# Tuning a nanobody against a DUF2384 domain protein

The surface this nanobody covers is mostly helical. It belongs to a DUF2384 domain-containing protein from Rhodococcus, and combines a stretch near the N-terminus, where charged and hydrophobic side chains sit side by side, with residues from much later in the chain.

Target sequence: MTESANSYSDIVSFKEELHQMFSWVSDTEAANLLYPNHSDAELRLESLRGEGALIRLPRGLNWEYPRFQFDLAAGAVIPIAAHANVDLKAETDPWGALAWWETPIRIAGAQTPLELLARGQLTTRLVDNLTAMRRQAM

Starting nanobody: QVQLVEYGGGSVQAGGYLRLSCVASGSTFGIGFMGWYRQAPGKERELVASILFEAFTRYADSVKGRFTISRDNAKNTVYLQMNSLKPEDTAVYYCAAADLSDDDYQYWGQGTQVTVSS

Backbone model:
Amino acid sequence: MTESANSYSDIVSFKEELHQMFSWVSDTEAANLLYPNHSDAELRLESLRGEGALIRLPRGLNWEYPRFQFDLAAGAVIPIAAHANVDLKAETDPWGALAWWETPIRIAGAQTPLELLARGQLTTRLVDNLTAMRRQAM
Amino acid sequence: QVQLVEYGGGSVQAGGYLRLSCVASGSTFGIGFMGWYRQAPGKERELVASILFEAFTRYADSVKGRFTISRDNAKNTVYLQMNSLKPEDTAVYYCAAADLSDDDYQYWGQGTQVTVSS
């Protein structure tokens, strides 16, 4: 192990810390939640993910999805979360999307988008404003 | 194809403060991780602080509570506020950056000297 191993472990540890800030469901659990009586549930999940509506990360040969994106009682994707994930390009930048959901918002009293979502206070207008600011910075 | 340039190094008495900045230029799209490393003469380069985007930070134990990393993505700039400086902080400080997809820093600055005298 060399000098680069130290910087490698810093970034990997950083990603692990961010990952630990969320709860996760398997691809099977997500498919069964959204499409409980469909033989093609996994194809339907993949189509929805392909539109950029859902964050996912690889786990071995399978995938895992942040639980917050789903309304478990309704068996559905939360619409404002899907909207935000599309704006964040979560399909191609899942880590950037995860970081956004946990980034404190100065004008919202340092609340995160995830906290606002949980309180029913995350609106389309706020999401559009926040994601537009981030896209300009990038 | 990313260039990093550090600013703000210099000499200061123990107990003093300095603020370093690092400006990124070039193809900065996709840069998510930025950090500060330091190397004193005869020692290995070590992590000081790192940041993902503008919010998620990590610090070496030796600098926690004294140093603060921050980032302004609109200016492609990362900062290191160094308070309560000690002679042990004397080193060349290097800015580093990595894409979100990378597991190691790919871009490094030339370094800026920080000297803390007692």
């Amino acid at each position: 192990m060399t000098e680069s191993a130290n910087s490698y472990s810093d970034i990997v540890s950083f990603k692990e810390e961010l990952h630990q800030m969320f709860s996760w469901v398997s691809d099977t659990e997500a498919a069964n939640l959204l499409y409980p009586n469909h033989s093609d549930a996994e194809l339907r999940l993949e189509s929805l993910r392909g539109e950029g509506a859902l964050i996912r990360l690889p786990r071995g040969l399978n995938w895992e999805y942040p639980r917050f994106q789903f309304d478990l009682a309704a068996g559905a994707v939360i619409p404002i979360a899907a909207h935000a994930n599309v704006d964040l390009k979560a399909e191609t930048d899942p880590w950037g999307a995860l970081a956004w959901w946990e980034t404190p918002i100065r004008i919202a009293g340092a609340q995160t988008p995830l906290e606002l979502l949980a309180r029913g206070q995350l609106t389309t207008r706020l999401v559009d404003n926040l994601t537009a600011m981030r896209r300009q910075a990038m | 194809q990313v260039q990093l340039v550090e600013y703000g190094g210099g000499s200061v008495q123990a107990g003093g403060y300095l603020r370093l900045s690092c400006v990124a230029s070039g193809s900065t799209f996709g840069i998510g991780f930025m950090g500060w490393y330091r190397q004193a003469p005869g020692k290995e380069r070590e992590l000081v602080a790192s940041i993902l985007f503008e919010a998620f930070t990590r610090y070496a134990d030796s600098v926690k509570g004294r140093f603060t990393i921050s980032r302004d993505n609109a200016k492609n700039t990362v900062y290191l506020q160094m308070n309560s400086l000690k002679p042990e902080d004397t080193a060349v400080y290097y800015c580093a950056a990595a894409d979100l997809s990378d597991d190691d820093y790919q871009y490094w600055g030339q370094g800026t000297q920080v000297t803390v005298s007692s």

At the outset, binder Phe33, Leu52 and Phe56 gather around target Phe14, while binder Arg58 and Asp103 form salt bridges with target Asp10 and Lys15, respectively. All three binding loops (CDR1, CDR2 and CDR3) take part, along with some framework residues. Numbering is sequential along each chain and follows no antibody scheme.

The structures here are modeled, so every effect on binding is a prediction rather than a measurement. Each step makes one or more substitutions in the best binder so far, called the reference, and is judged against it.

1. R58K changes a CDR2 arginine that pairs with target Asp10 and rests against Ser13 and Phe14. The binder bearing R58K is predicted to engage the target about as tightly as the reference does. The lysine keeps the Phe14 contact, hydrogen bonds to Ser13 and pairs with target Glu17 instead, while binder Arg45 loses its salt bridge to target Glu3. Another long, positive side chain seems able to serve here, but Arg58 stays.

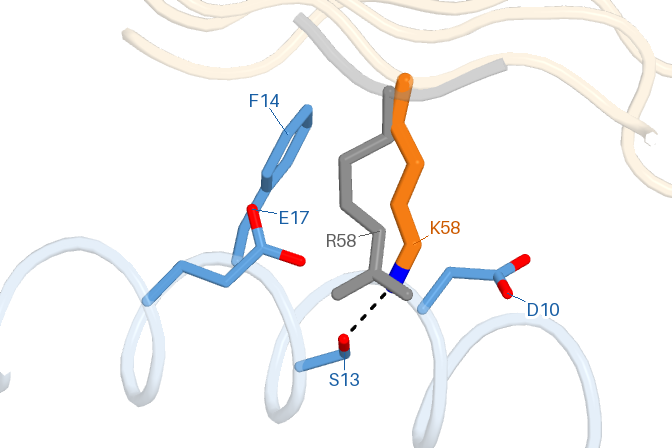
R58K, with the old side chain in gray, the new one in orange, and target Asp10, Ser13, Phe14 and Glu17 in blue. Each close-up shows one of several predicted models, with close polar atoms joined by dashes; the discussion ignores those that don't recur across predictions.

2. G30P/D104E alters a CDR1 glycine with no lasting target contact and a CDR3 aspartate that touches target Ser4 and hydrogen bonds to Ser7 and the Tyr8 backbone. The model suggests that the pair leaves affinity higher than before. Pro30 reaches target Met138. Glu104 still touches Ser4 and Tyr8 but gives up the hydrogen bonds, and binder Tyr105 gains a backbone hydrogen bond to Ser7. Proline may stiffen its loop while adding nonpolar contact, though neither substitution is tested alone. Both enter the reference.

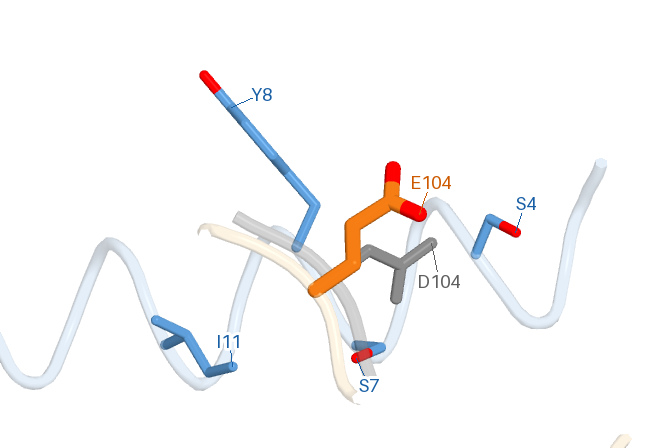
D104E beside target Ser4, Ser7, Tyr8 and Ile11.

3. F56M replaces a CDR2 ring lying against target Phe14, Met21, Ala99 and Glu102. In this mutant, predicted binding is preserved. Methionine contacts target Phe14, Leu18 and Met21, and binder Glu104 slips away from target Ser4. This hydrophobic patch apparently accepts a flexible nonpolar chain as readily as a ring. The reference keeps Phe56.

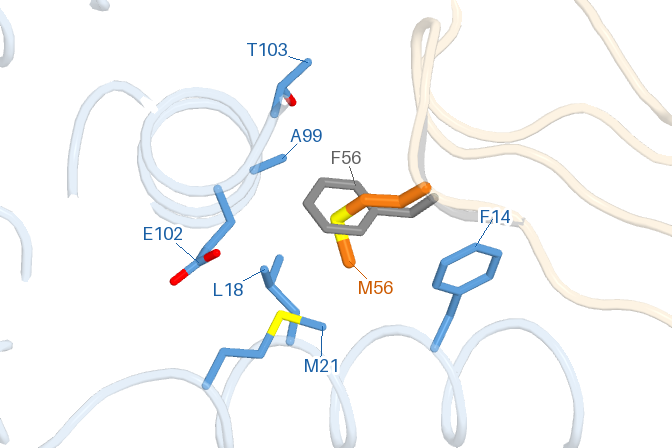
F56M among target Phe14, Leu18, Met21, Ala99, Glu102 and Thr103.

4. A98Q enlarges a CDR3 alanine that only grazes target Ile11. The binder bearing A98Q is expected to engage the target less tightly than the reference does. The modeling settles on no reliable arrangement of this complex, so contacts cannot explain the loss. There may simply be too little room for a longer, polar side chain. Ala98 remains.

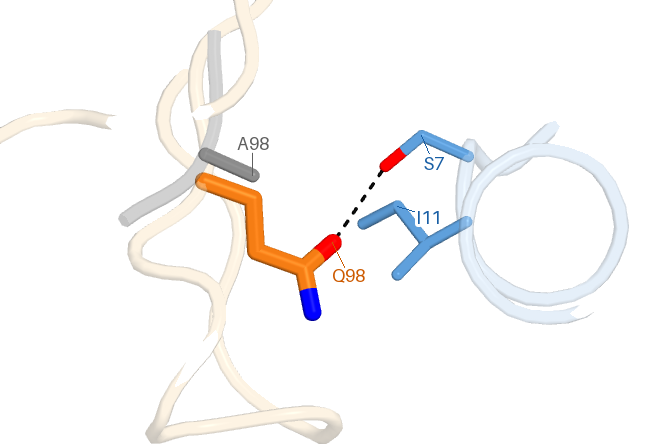
A98Q near target Ser7 and Ile11.

5. R58L returns to binder Arg58, which in the current reference hydrogen bonds to target Ser13 and the Asp10 backbone, leans on Phe14 and pairs with Glu17. The model suggests that R58L leaves affinity lower than before. The mutant's placement is too uncertain to describe, but leucine's side chain can form neither salt bridges nor hydrogen bonds, a plausible reason it fares worse than lysine. The substitution is dropped.

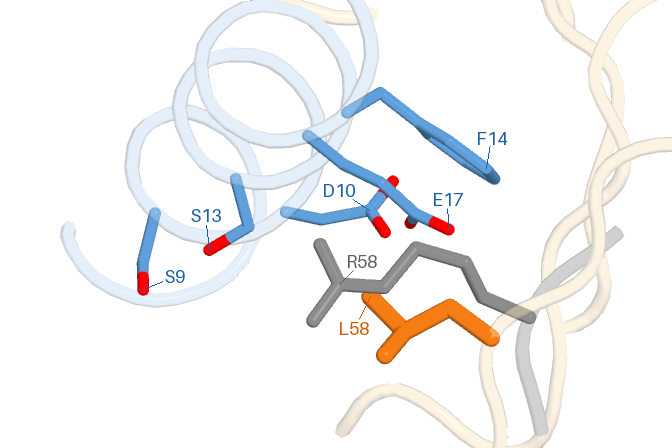
R58L with target Ser9, Asp10, Ser13, Phe14 and Glu17.

6. E104T shortens and neutralizes the CDR3 glutamate that touches target Ser4 and Tyr8. The mutant's computed binding is essentially unchanged. Threonine meets target Glu3 instead, and other contacts reshuffle: binder Tyr37 now touches target Ser7, for example, while binder Tyr105 loses its backbone bond to that serine. A negative charge at position 104 therefore looks dispensable. With nothing gained, Glu104 is retained.

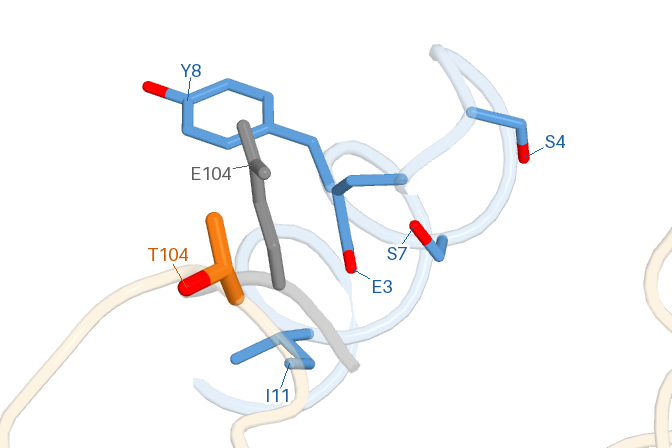
E104T alongside target Glu3, Ser4, Ser7, Tyr8 and Ile11.

7. L100I swaps in an isomer of the CDR3 leucine whose backbone hydrogen bonds to target Lys15. The resulting binder is predicted to hold the target about as tightly as the reference does. Isoleucine keeps that bond and adds contact with target Trp95 and Gly96. Meanwhile, target Asp10 loses its hydrogen bonds to binder Ser50 and Tyr105 and bonds to binder Tyr37 instead. The gains and losses may cancel, and Leu100 stays.

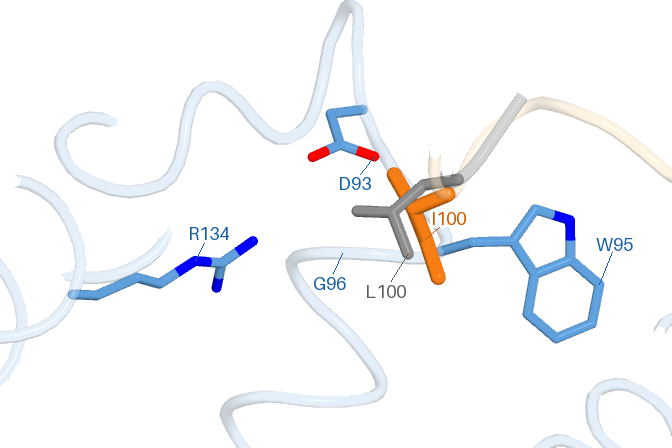
L100I facing target Asp93, Trp95, Gly96 and Arg134.

8. F29R puts a positive charge in place of a CDR1 phenylalanine that just brushes target Met138. The model suggests that affinity stays about where it was. Arginine makes equally faint contact, and binder Arg58 sits less closely against target Ser13. Position 29 probably lies too near the rim for the charge to find a partner. The reference is unchanged.

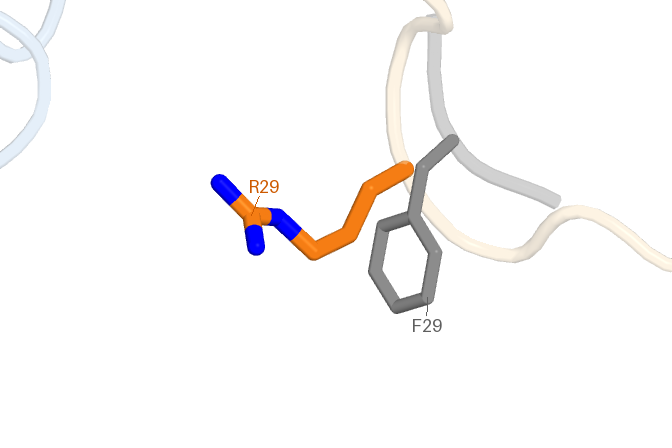
F29R, with no target residue near enough to be drawn.

9. F53I/L100Y changes CDR2 Phe53, which lies against target Gly96, Ala99 and Arg134, together with CDR3 Leu100, whose backbone bonds to target Lys15. In the double mutant, predicted binding is greatly enhanced. Tyr100 keeps the backbone bond and covers target Trp95, Gly96 and Ala99, while Ile53 meets target Glu102. Binder Phe56 lets go of Glu102, and binder Arg45 of target Glu3 and Asn6. In effect, a ring from CDR3 takes over surface held by a ring from CDR2. The smaller isoleucine may make room for it, but their contributions cannot be separated. Both are carried forward.

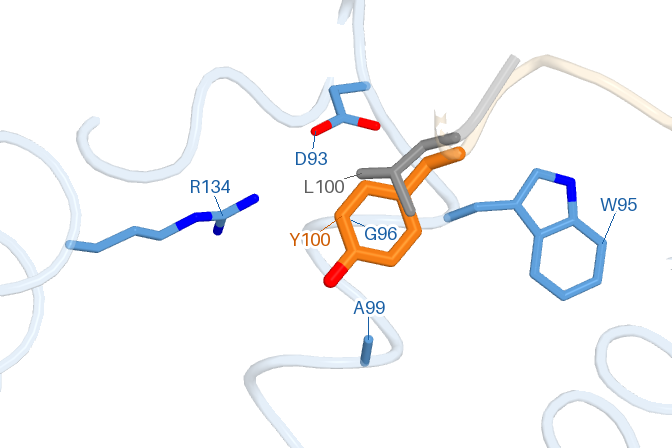
L100Y facing target Asp93, Trp95, Gly96, Ala99 and Arg134.

10. F29S trims binder Phe29, which now rests against target Met138. The binder bearing F29S is predicted to engage the target more tightly than the reference does. Serine hardly reaches Met138, and binder Arg58 loses its salt bridge and hydrogen bond to target Asp10, so the contacts do not account for the gain. Perhaps a small polar residue suits the loop next to binder Pro30. Ser29 joins the reference.

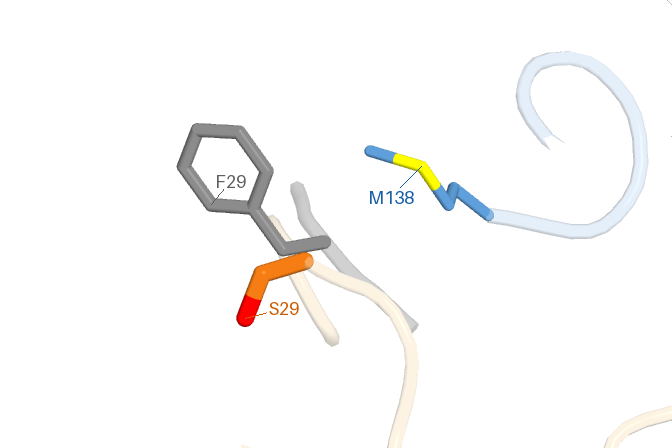
F29S next to target Met138.

11. D102S removes the charge from a CDR3 aspartate that hydrogen bonds to target Lys15 through its backbone. The model puts affinity at about the same level as before. Serine makes the same bond, which likely explains the tolerance, since a main-chain interaction needs no particular side chain. Some CDR2 contacts change, with binder Ile53 moving from target Glu102 to Thr103. Asp102 is kept.

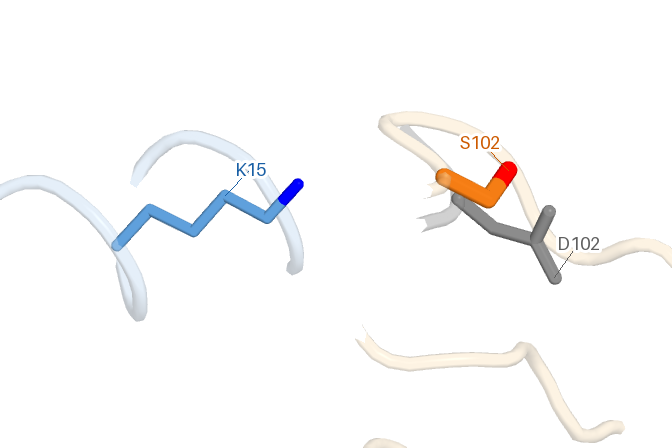
D102S with target Lys15.

12. S50G deletes a CDR2 side chain that hydrogen bonds to target Asp10 and touches Phe14. The mutant's predicted binding is sharply diminished. Glycine loses the bond and scarcely meets Phe14, and binder Arg58 loosens its hold on target Ser13. Binder Tyr37 picks up a bond to Asp10, apparently without making up the difference. Since the serine's bond vanishes at no net cost in step 7, lost packing or added backbone flexibility may matter here too. Ser50 stays.

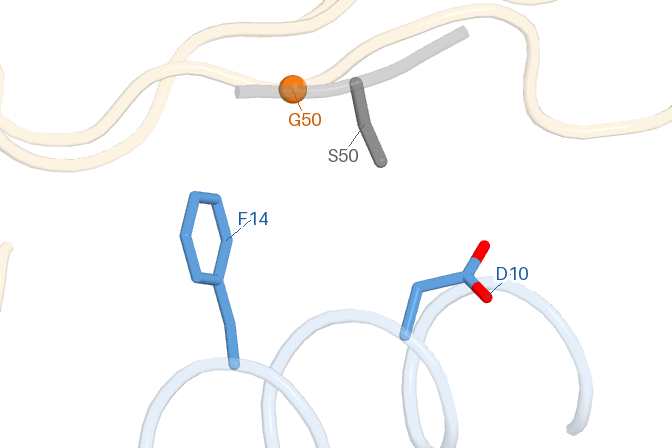
S50G beside target Asp10 and Phe14.

13. R58S shortens binder Arg58, which at this point hydrogen bonds to target Ser13, lies along Phe14 and pairs with Glu17. This binder is expected to engage the target far less tightly than the reference does. Serine retains only the Phe14 contact, while binder Phe56 parts from Phe14 and binder Tyr105 eases away from target Asp10. Taken with the lysine and leucine results, this suggests the position needs both reach and positive charge. The arginine remains.

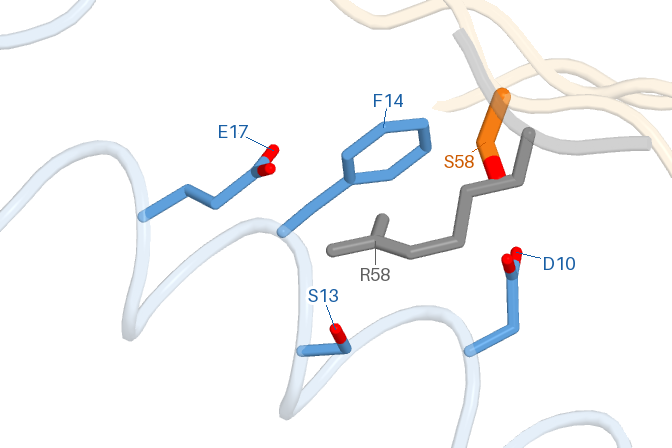
R58S with target Asp10, Ser13, Phe14 and Glu17.

14. F33I/S50I replaces CDR1 Phe33, which spans target Ile11, Phe14 and Lys15, and CDR2 Ser50, which bonds to target Asp10 and touches Phe14. Computed binding is much weaker in this mutant. Ile33 no longer reaches Phe14, and Ile50 touches Ile11 and Phe14 but has no hydroxyl to offer Asp10. The whole binder shifts, and its Pro30 leaves target Arg134 and Met138. Either substitution could be disturbing the central fit, and neither is kept.

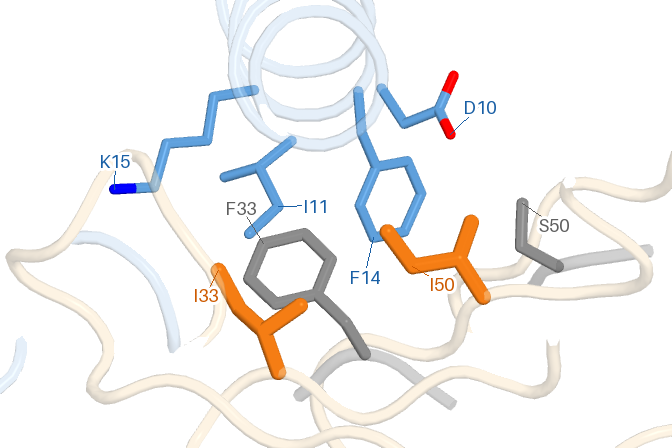
F33I/S50I against target Asp10, Ile11, Phe14 and Lys15.

15. A55R lengthens a CDR2 alanine that makes no consistent contact with the target. The model suggests that A55R leaves affinity higher than before. Arginine forms a salt bridge with target Glu102, hydrogen bonds to its backbone and rests on target Pro104. Binder Ile53 moves from Glu102 to target Thr103, and CDR3 gives up some contact with target Ser7 and Tyr8. The likely benefit is a new charge pair that alanine could not form. Arg55 is adopted.

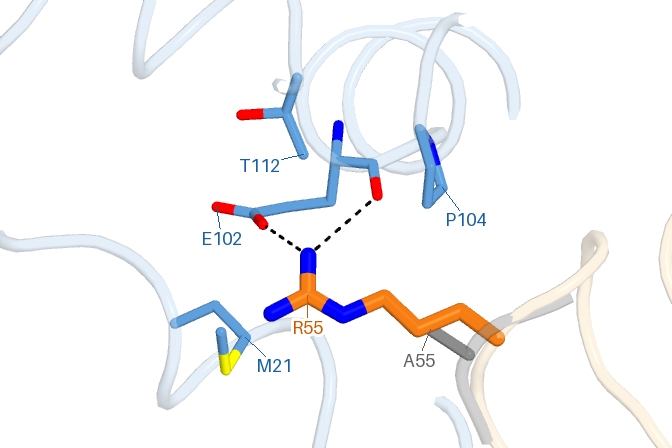
A55R near target Met21, Glu102, Pro104 and Thr112.

The best design overall carries F29S/G30P/F53I/A55R/L100Y/D104E. It is predicted to bind far better than the starting nanobody, and its interface is modeled with confidence.

Final nanobody: QVQLVEYGGGSVQAGGYLRLSCVASGSTSPIGFMGWYRQAPGKERELVASILIERFTRYADSVKGRFTISRDNAKNTVYLQMNSLKPEDTAVYYCAAADYSDDEYQYWGQGTQVTVSS

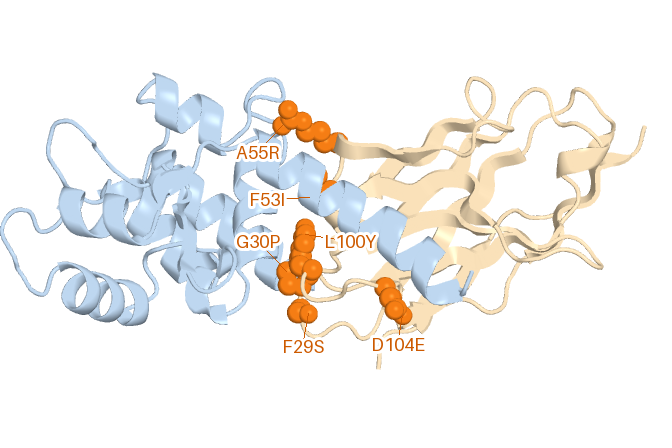
The whole final complex, with the target in pale blue, the binder in pale orange and the side chains that differ from the start as orange spheres.

Against this target, the predictions favor a hydrophobic core with well-placed polar partners around it. Binder Phe33, Leu52 and Phe56 enclose target Phe14, with methionine an acceptable alternative at 56. Binder Ser50 and Tyr105 offer hydroxyls to target Asp10, and a long positive side chain at binder position 58 reaches target Ser13 and Glu17. Target Lys15 is held by binder Asp103 and the backbone at 100 and 102.

Beyond that core, the models favor binder Tyr100 over target Trp95, Gly96 and Ala99, in combination with binder Ile53, and an arginine at 55 facing target Glu102. At the binder's rim they prefer serine at 29, and proline at 30 as part of a pair with D104E, while positions 102 and 104 tolerate small neutral side chains. They argue against glutamine at 98, a shorter uncharged residue at 58, glycine at 50, and isoleucines at 33 and 50 together.